The target is a nucleotidyltransferase from Nanobdella aerobiophila.

Target sequence: MNDLEIIKKVIYDVANEYNIKIDKIILFGSRARGDYREDSDYDILIITEEKIDYNIINDFWISLFDRLTDILHKDIDLILIDKKDFEKKKIYRGFVYYWAEKEGILIK

Starting nanobody, numbered sequentially along the chain: QVQLVESGGGLVQPRGSLRLSCAASGFSIFFFDMSWYRQAPGKEREMVSTIGKYRDITNYSDSVKGRFTISRDNAKNTVYLHMNSLKPEDTAVYYCNAERGTYNPWGQGTQVTVSS

Backbone model:
Amino acid sequence: MNDLEIIKKVIYDVANEYNIKIDKIILFGSRARGDYREDSDYDILIITEEKIDYNIINDFWISLFDRLTDILHKDIDLILIDKKDFEKKKIYRGFVYYWAEKEGILIK
Amino acid sequence: QVQLVESGGGLVQPRGSLRLSCAASGFSIFFFDMSWYRQAPGKEREMVSTIGKYRDITNYSDSVKGRFTISRDNAKNTVYLHMNSLKPEDTAVYYCNAERGTYNPWGQGTQVTVSS
Repeated sequence: MNDLEIIKKVIYDVANEYNIKIDKIILFGSRARGDYREDSDYDILIITEEKIDYNIINDFWISLFDRLTDILHKDIDLILIDKKDFEKKKIYRGFVYYWAEKEGILIK
Repeated sequence: QVQLVESGGGLVQPRGSLRLSCAASGFSIFFFDMSWYRQAPGKEREMVSTIGKYRDITNYSDSVKGRFTISRDNAKNTVYLHMNSLKPEDTAVYYCNAERGTYNPWGQGTQVTVSS
């Protein structure tokens, strides 16, 4: 199973455990551009269908981070945002969301 | 404690200049997209300018293009907004913001007033 398939599986497994619905997952940064080293971070943007409950968001983030780092043995840069916020903010070139959509790889 | 503190506001004559500073503490701005917003009395807060963590790419609202310049100094943990050719419609409280998904702290704001 390649790294992107592992990333997808872990994210959906953890999201299901927290009853969180995923809109889409975008790999961005050097790995998406193709100018990475083998020890480069995985830059991952997770877009959820709805805003995540304040009371569980930290636990959800930690669970994702721990499982992904355990499997990939690489540093993970993990960003969470809900679909509504993403759609609103992605139009600004100064935000990471613009570049994730423009240059990122949708993980299917 | 995570904190953003804006400074450099004040009263200025039309066509004057000001430089706003936004000092961050408790976190490094290196990891964030940074932005300036403003809010005039009775209006919604509006985006003025952004400067990205990735490639330091800047964005400006149409109302400030060519007059304002955003910059960042990661070593000083500070973001700047250099404002030139100020107009009465630039009168507002200016806010600094750091953006990274669901975590986006705000400053308390600094007042800019352009007299006639």

All structures and binding effects described here are computed rather than measured.

## Variant 1: Ser35Thr/Arg55Gly

Due to Ser35Thr/Arg55Gly, the predicted interaction is severely undermined. In the starting binder, Ser35 in CDR1 rests against target Phe95, and Arg55 in CDR2 forms a salt bridge with target Glu103. The variant cannot be placed reliably on the target. Losing the bridge is a plausible cause, though neither swap is tested alone. The starting sequence remains the working design.

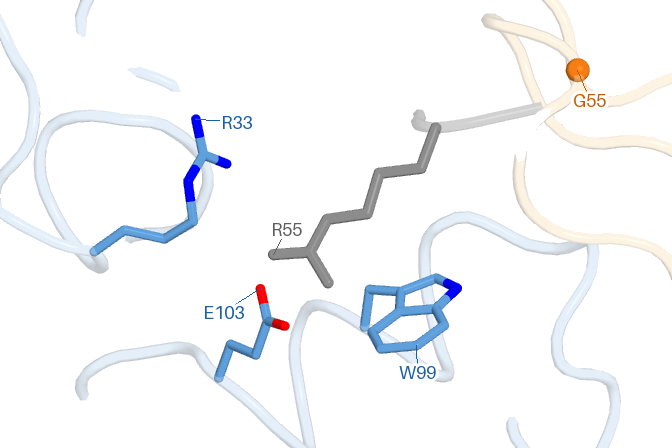
Arg55Gly overlaid on the earlier pose, with the old side chain in gray, the new residue in orange and target Arg33, Trp99 and Glu103 in blue. These views use one predicted model apiece and draw its polar contacts as dashes; some don't hold up in repeat predictions, and the text doesn't count them.

## Variant 2: Asn59Met/Glu99Asp/Thr102Tyr

If Asn59Met/Glu99Asp/Thr102Tyr is applied to the binder, binding is expected to go up. In CDR2, Met59 packs against target Tyr92, which asparagine only grazes. In CDR3, Asp99 retains the salt bridge to target Lys89 and the hydrogen bond to Tyr97, while binder Tyr102 keeps threonine's contacts and adds a hydrogen bond to target Asn58. Binder Tyr54 also engages target Arg33 and Trp99. All three swaps enter the working design.

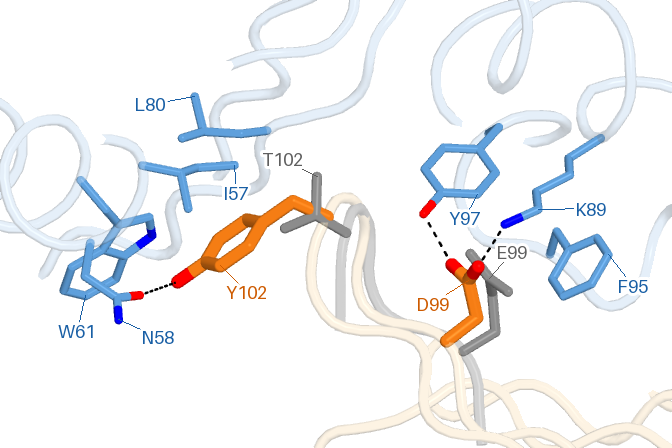
Thr102Tyr and Glu99Asp with target Ile57, Asn58, Leu80, Lys89, Phe95 and Tyr97.

## Variant 3: Arg55Asn/Met59Val/Asp99Glu

Arg55Asn/Met59Val/Asp99Glu is a large predicted impairment on this target. No dependable binding mode emerges. Asparagine lacks the charge to pair with target Glu103, valine has less reach toward target Tyr92, and glutamate lengthens the side chain facing target Lys89. Any of these could contribute, and none is kept.

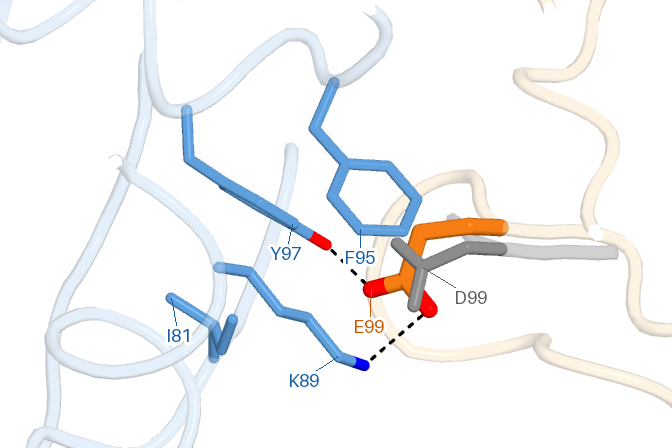
Asp99Glu with target Ile81, Lys89, Phe95 and Tyr97.

## Variant 4: Tyr103Phe

What Tyr103Phe does is boost predicted binding. The swap removes a hydroxyl from CDR3, at a position where neither ring contacts the target consistently. The binder's framework residue Met47 gains packing against target Phe95, so the effect may be indirect, but the contacts do not show how. Phe103 is carried forward.

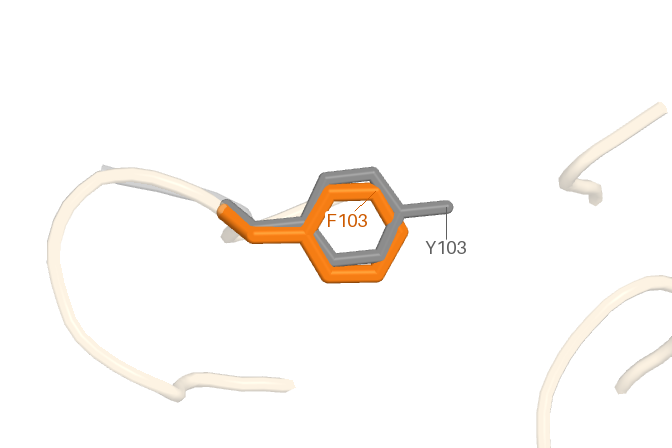
Tyr103Phe, with no target residue near enough to be drawn.

## Variant 5: Thr50Glu/Ile57Gly/Thr58Val

Against the working design, Thr50Glu/Ile57Gly/Thr58Val is modelled as far weaker. In CDR2, Glu50 keeps threonine's contact with target Phe95 but not with Gly94. Binder Gly57 gives up the packing against target Arg93 and Trp99, and position 58 loses a marginal contact with Arg93. Binder Met59 and Tyr102 also lose packing on target Tyr92 and Leu80, respectively, suggesting a general loosening. The swaps are dropped.

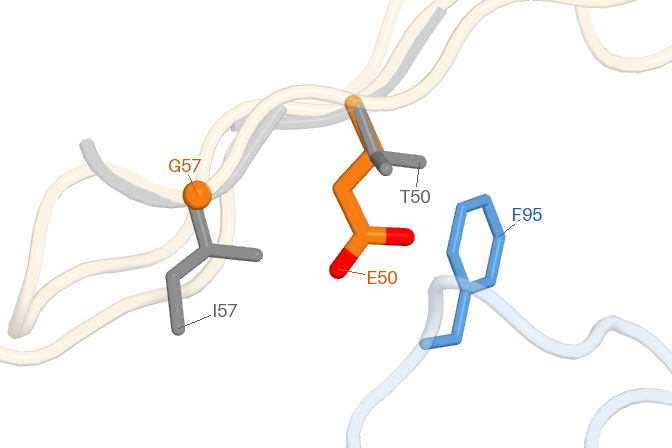
Thr50Glu and Ile57Gly with target Phe95, the old binder overlaid on the new pose.

## Variant 6: Asp33Ser/Asp99Val

Due to Asp33Ser/Asp99Val, the computed interaction is greatly undermined. In the working design, Asp33 in CDR1 hydrogen-bonds to the backbone of target Val96, and Asp99 in CDR3 pairs with target Lys89 and Tyr97. The variant has no trustworthy placement, plausibly because serine is shorter and uncharged and valine's side chain can make no polar bonds. Both aspartates stay.

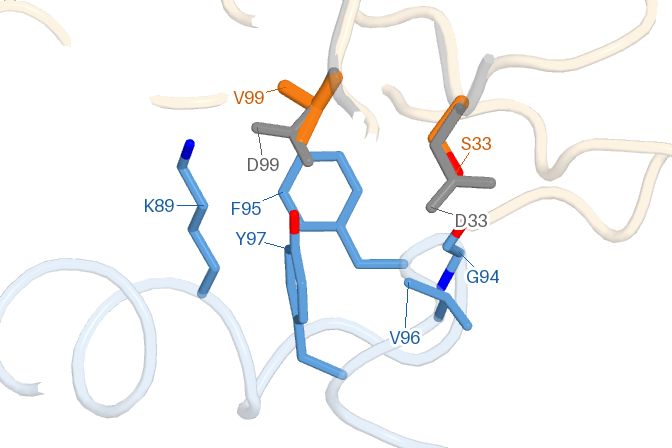
Asp99Val and Asp33Ser overlaid on the earlier pose, with target Lys89, Phe95, Val96 and Tyr97.

## Variant 7: Lys53Phe/Ile57Ala

If Lys53Phe/Ile57Ala is applied, predicted binding goes up. Binder Lys53 only brushes target Asp77, whereas Phe53 makes a hydrophobic contact with target Val96. The smaller Ala57 still meets target Arg93 and Trp99. Binder Gly52 gains a backbone hydrogen bond with target Gly94, and binder Tyr54 reaches target Phe28 and the Gly29 backbone. Together the swaps appear to seat CDR2 more closely, and both are adopted.

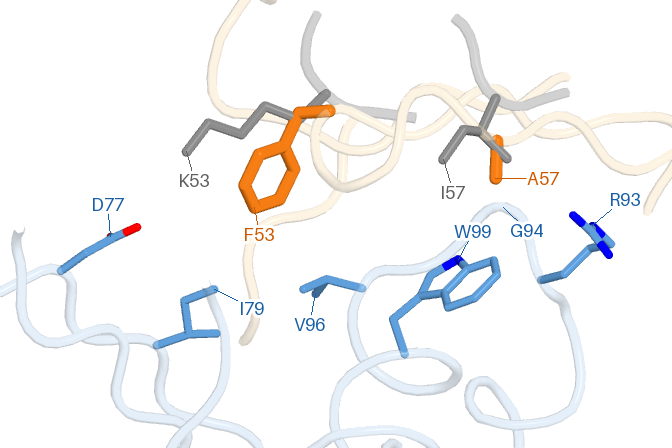
Ile57Ala and Lys53Phe with target Asp77, Arg93, Gly94, Val96 and Trp99.

## Variant 8: Met59Asn/Arg100Asn/Tyr102Asp

On this target, Met59Asn/Arg100Asn/Tyr102Asp is an expected impairment. Binder Asn59 keeps target Tyr92 but loses Arg93, and Asn100 in CDR3 forfeits the salt bridge to target Asp77. Binder Tyr102 lies against target Lys51, Ile52, Ile57, Leu80 and Ile81; aspartate retains only the Ile57 packing and the backbone bond to Leu80. It gains a salt bridge to target Lys51, but sits near the like-charged Asp82. The working design is unchanged.

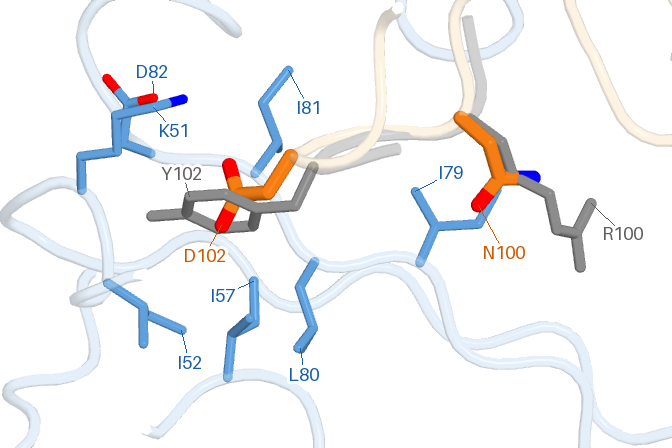
Tyr102Asp and Arg100Asn with target Lys51, Ile52, Ile57, Ile79, Leu80 and Asp82.

## Variant 9: Asp99Glu

What Asp99Glu does on its own is reduce predicted binding. Both acids pack against target Lys89, Phe95 and Tyr97 and make the same salt bridge and hydrogen bond, so the contacts do not explain the difference. The shorter aspartate may hold this geometry with less strain or less loss of flexibility. Asp99 is retained.

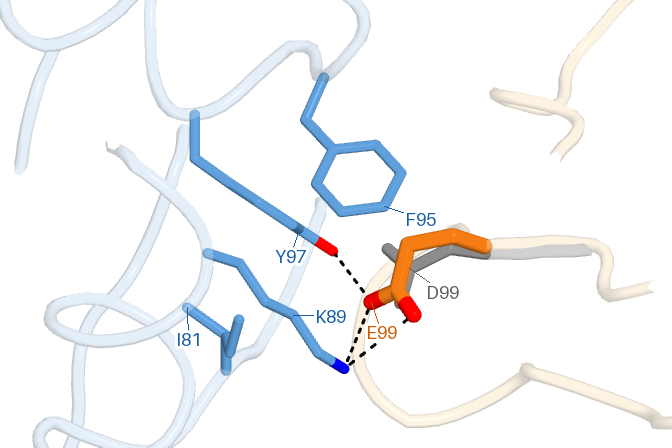
Asp99Glu beside target Ile81, Lys89, Phe95 and Tyr97.

## Variant 10: Arg55Leu/Ala57Ser/Asp99Lys

Compared with the working design, Arg55Leu/Ala57Ser/Asp99Lys is predicted to be much weaker. Its position on the target is uncertain. In the earlier arrangement, binder Leu55 could not form a salt bridge with target Glu103, and binder Lys99 would face the like charge of target Lys89. These seem likelier causes than the small change at position 57, although the effects are not separated. All three swaps are discarded.

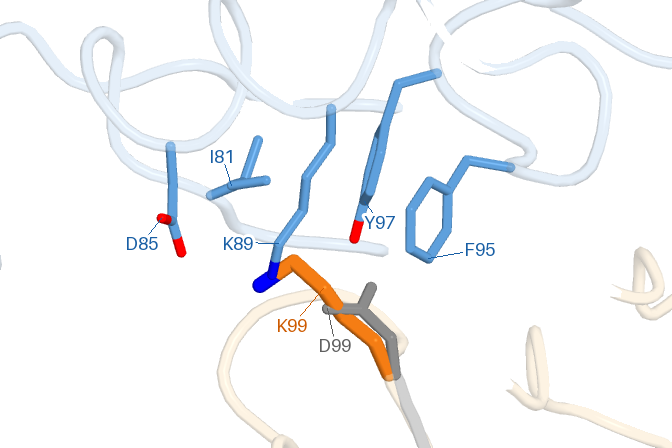
Asp99Lys overlaid on the earlier pose, with target Asp85, Lys89, Phe95 and Tyr97.

## Variant 11: Thr50Met/Ile51Val/Arg100Tyr

Due to Thr50Met/Ile51Val/Arg100Tyr, the modelled interaction is sharply undermined. The binder sits differently: Met50 touches target Lys89, Tyr92 and Phe95 in place of threonine's Gly94 and Phe95, while binder position 51 stays marginal. Binder Tyr100 meets target Lys51 and Ile52, without arginine's bridge to Asp77 or packing on Ile79. The lost charge or the added bulk may drive the shift. The variant is set aside.

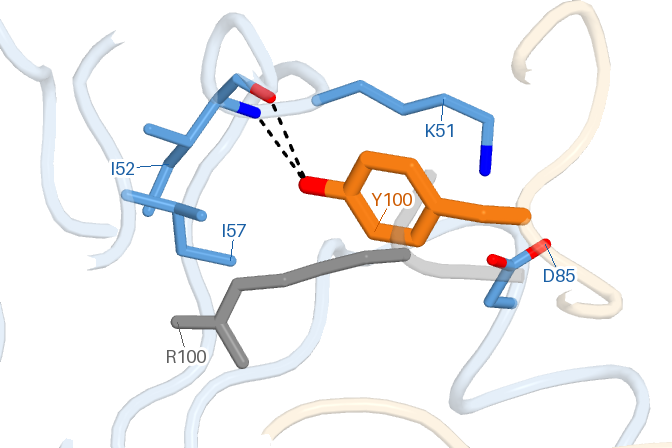
Arg100Tyr with target Lys51, Ile52, Ile57 and Asp85, the old binder overlaid on the new pose.

## Variant 12: Gly101Asp

If Gly101Asp is applied to CDR3, binding is expected to go down. The glycine backbone hydrogen-bonds to target Tyr97, whereas aspartate bonds to the backbone of target Leu80. Binder Tyr102 loses its own backbone pairing with Leu80, and binder Asp99 loses target Phe95. New contacts, including hydrogen bonds from Tyr102 to target Thr48 and Asp82, apparently do not offset this rearrangement. Gly101 stays.

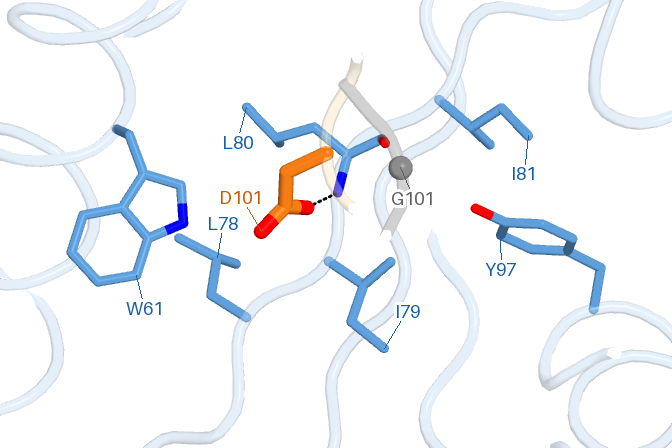
Gly101Asp with target Trp61, Leu78, Ile79, Leu80, Ile81 and Tyr97.

## Variant 13: Asp99Val/Arg100Lys

Asp99Val/Arg100Lys amounts to a major predicted impairment. Binder Lys100 preserves arginine's bridge to target Asp77 and packing on Ile79. Binder Val99 preserves aspartate's packing but loses the salt bridge to target Lys89 and the hydrogen bond to Tyr97. These polar losses are the likelier cause, though a cost from lysine cannot be excluded. Neither swap is kept.

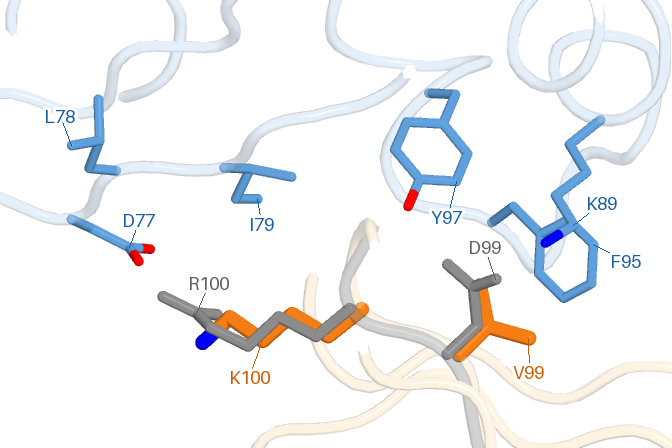
Asp99Val and Arg100Lys with target Asp77, Ile79, Lys89, Phe95 and Tyr97.

## Variant 14: Tyr54Asn

The effect of Tyr54Asn is to reduce computed binding. This CDR2 tyrosine lies against target Phe28, Gly29, Val96 and Trp99 and hydrogen-bonds to target Arg33 and the Gly29 backbone. Asparagine makes no consistent contact, presumably because it lacks the ring's reach and flat surface. Tyr54 is retained.

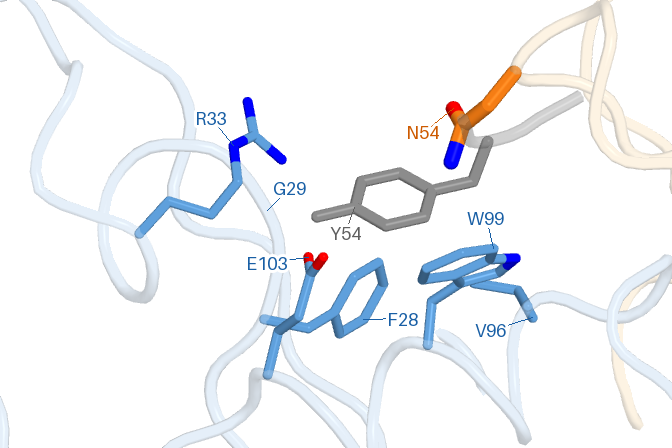
Tyr54Asn with target Phe28, Gly29, Arg33, Val96 and Trp99.

## Variant 15: Met59Gln

Against the working design, Met59Gln is predicted to be roughly equivalent. Methionine packs against target Tyr92 and Arg93; glutamine keeps the first contact and exchanges the second for a hydrogen bond to the Arg93 backbone. Binder Thr50 also gains a bond to the backbone of target Gly94. The trade appears even, and Met59 remains.

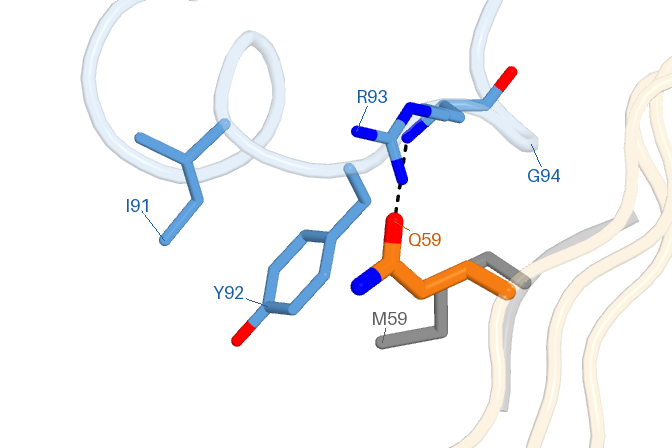
Met59Gln with target Ile91, Tyr92, Arg93 and Gly94.

## Variant 16: Tyr54Ser/Ala57Trp

Due to Tyr54Ser/Ala57Trp, the predicted interaction is undermined. Binder Ser54 holds none of tyrosine's contacts, and Trp57, despite its size, meets target Trp99 but no longer Arg93. Binder Arg55 and Asp99 also lose packing on target Trp99 and Phe95, respectively. Variant 14 suggests that losing the tyrosine could suffice, leaving the tryptophan's own effect unclear. Neither swap is adopted.

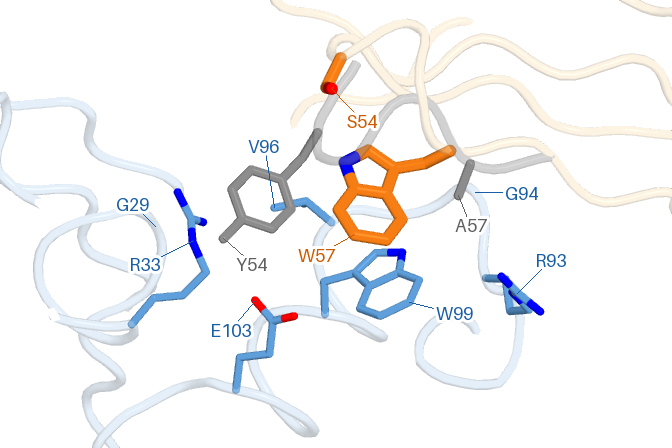
Tyr54Ser and Ala57Trp with target Gly29, Arg33, Arg93, Val96 and Trp99.

## Resulting design

The best design is variant 7, which carries Lys53Phe/Ile57Ala/Asn59Met/Glu99Asp/Thr102Tyr/Tyr103Phe and is predicted to bind far better than the starting nanobody.

Final sequence: QVQLVESGGGLVQPRGSLRLSCAASGFSIFFFDMSWYRQAPGKEREMVSTIGFYRDATMYSDSVKGRFTISRDNAKNTVYLHMNSLKPEDTAVYYCNADRGYFNPWGQGTQVTVSS

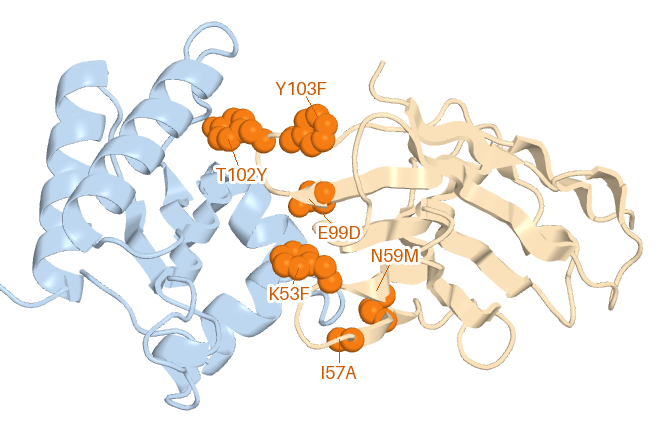
The whole final complex, with the target in pale blue, the binder in pale orange and side chains that differ from the start as orange spheres.

## What the predictions favor

The predictions favor a binder that grips the target's Lys89 to Trp99 segment with both CDR2 and CDR3, supported by binder Asp33, Met47 and Thr50 around target Phe95.

In CDR3, they favor aspartate at position 99, even over glutamate, to meet target Lys89 and Tyr97, and glycine at 101, which appears to preserve the loop's backbone hydrogen bonds. Phenylalanine is preferred to tyrosine at 103 despite having no steady contact. Combined swaps also point to a positive charge at 100 for target Asp77 and an aromatic ring at 102 for the largely hydrophobic patch around target Ile57 and Leu80.

In CDR2, they favor tyrosine at 54, which supplies both packing and hydrogen bonds, and phenylalanine at 53 together with alanine at 57. Position 59 accepts methionine or glutamine beside target Tyr92. Arginine at 55, facing target Glu103, seems worth keeping, although it is only ever replaced alongside other swaps.

The changes to avoid are those that remove the salt bridges at binder positions 55, 99 and 100, shrink Tyr54, or disturb the backbone pairing with target Leu80. In these predictions, new contacts elsewhere do not make up for such losses.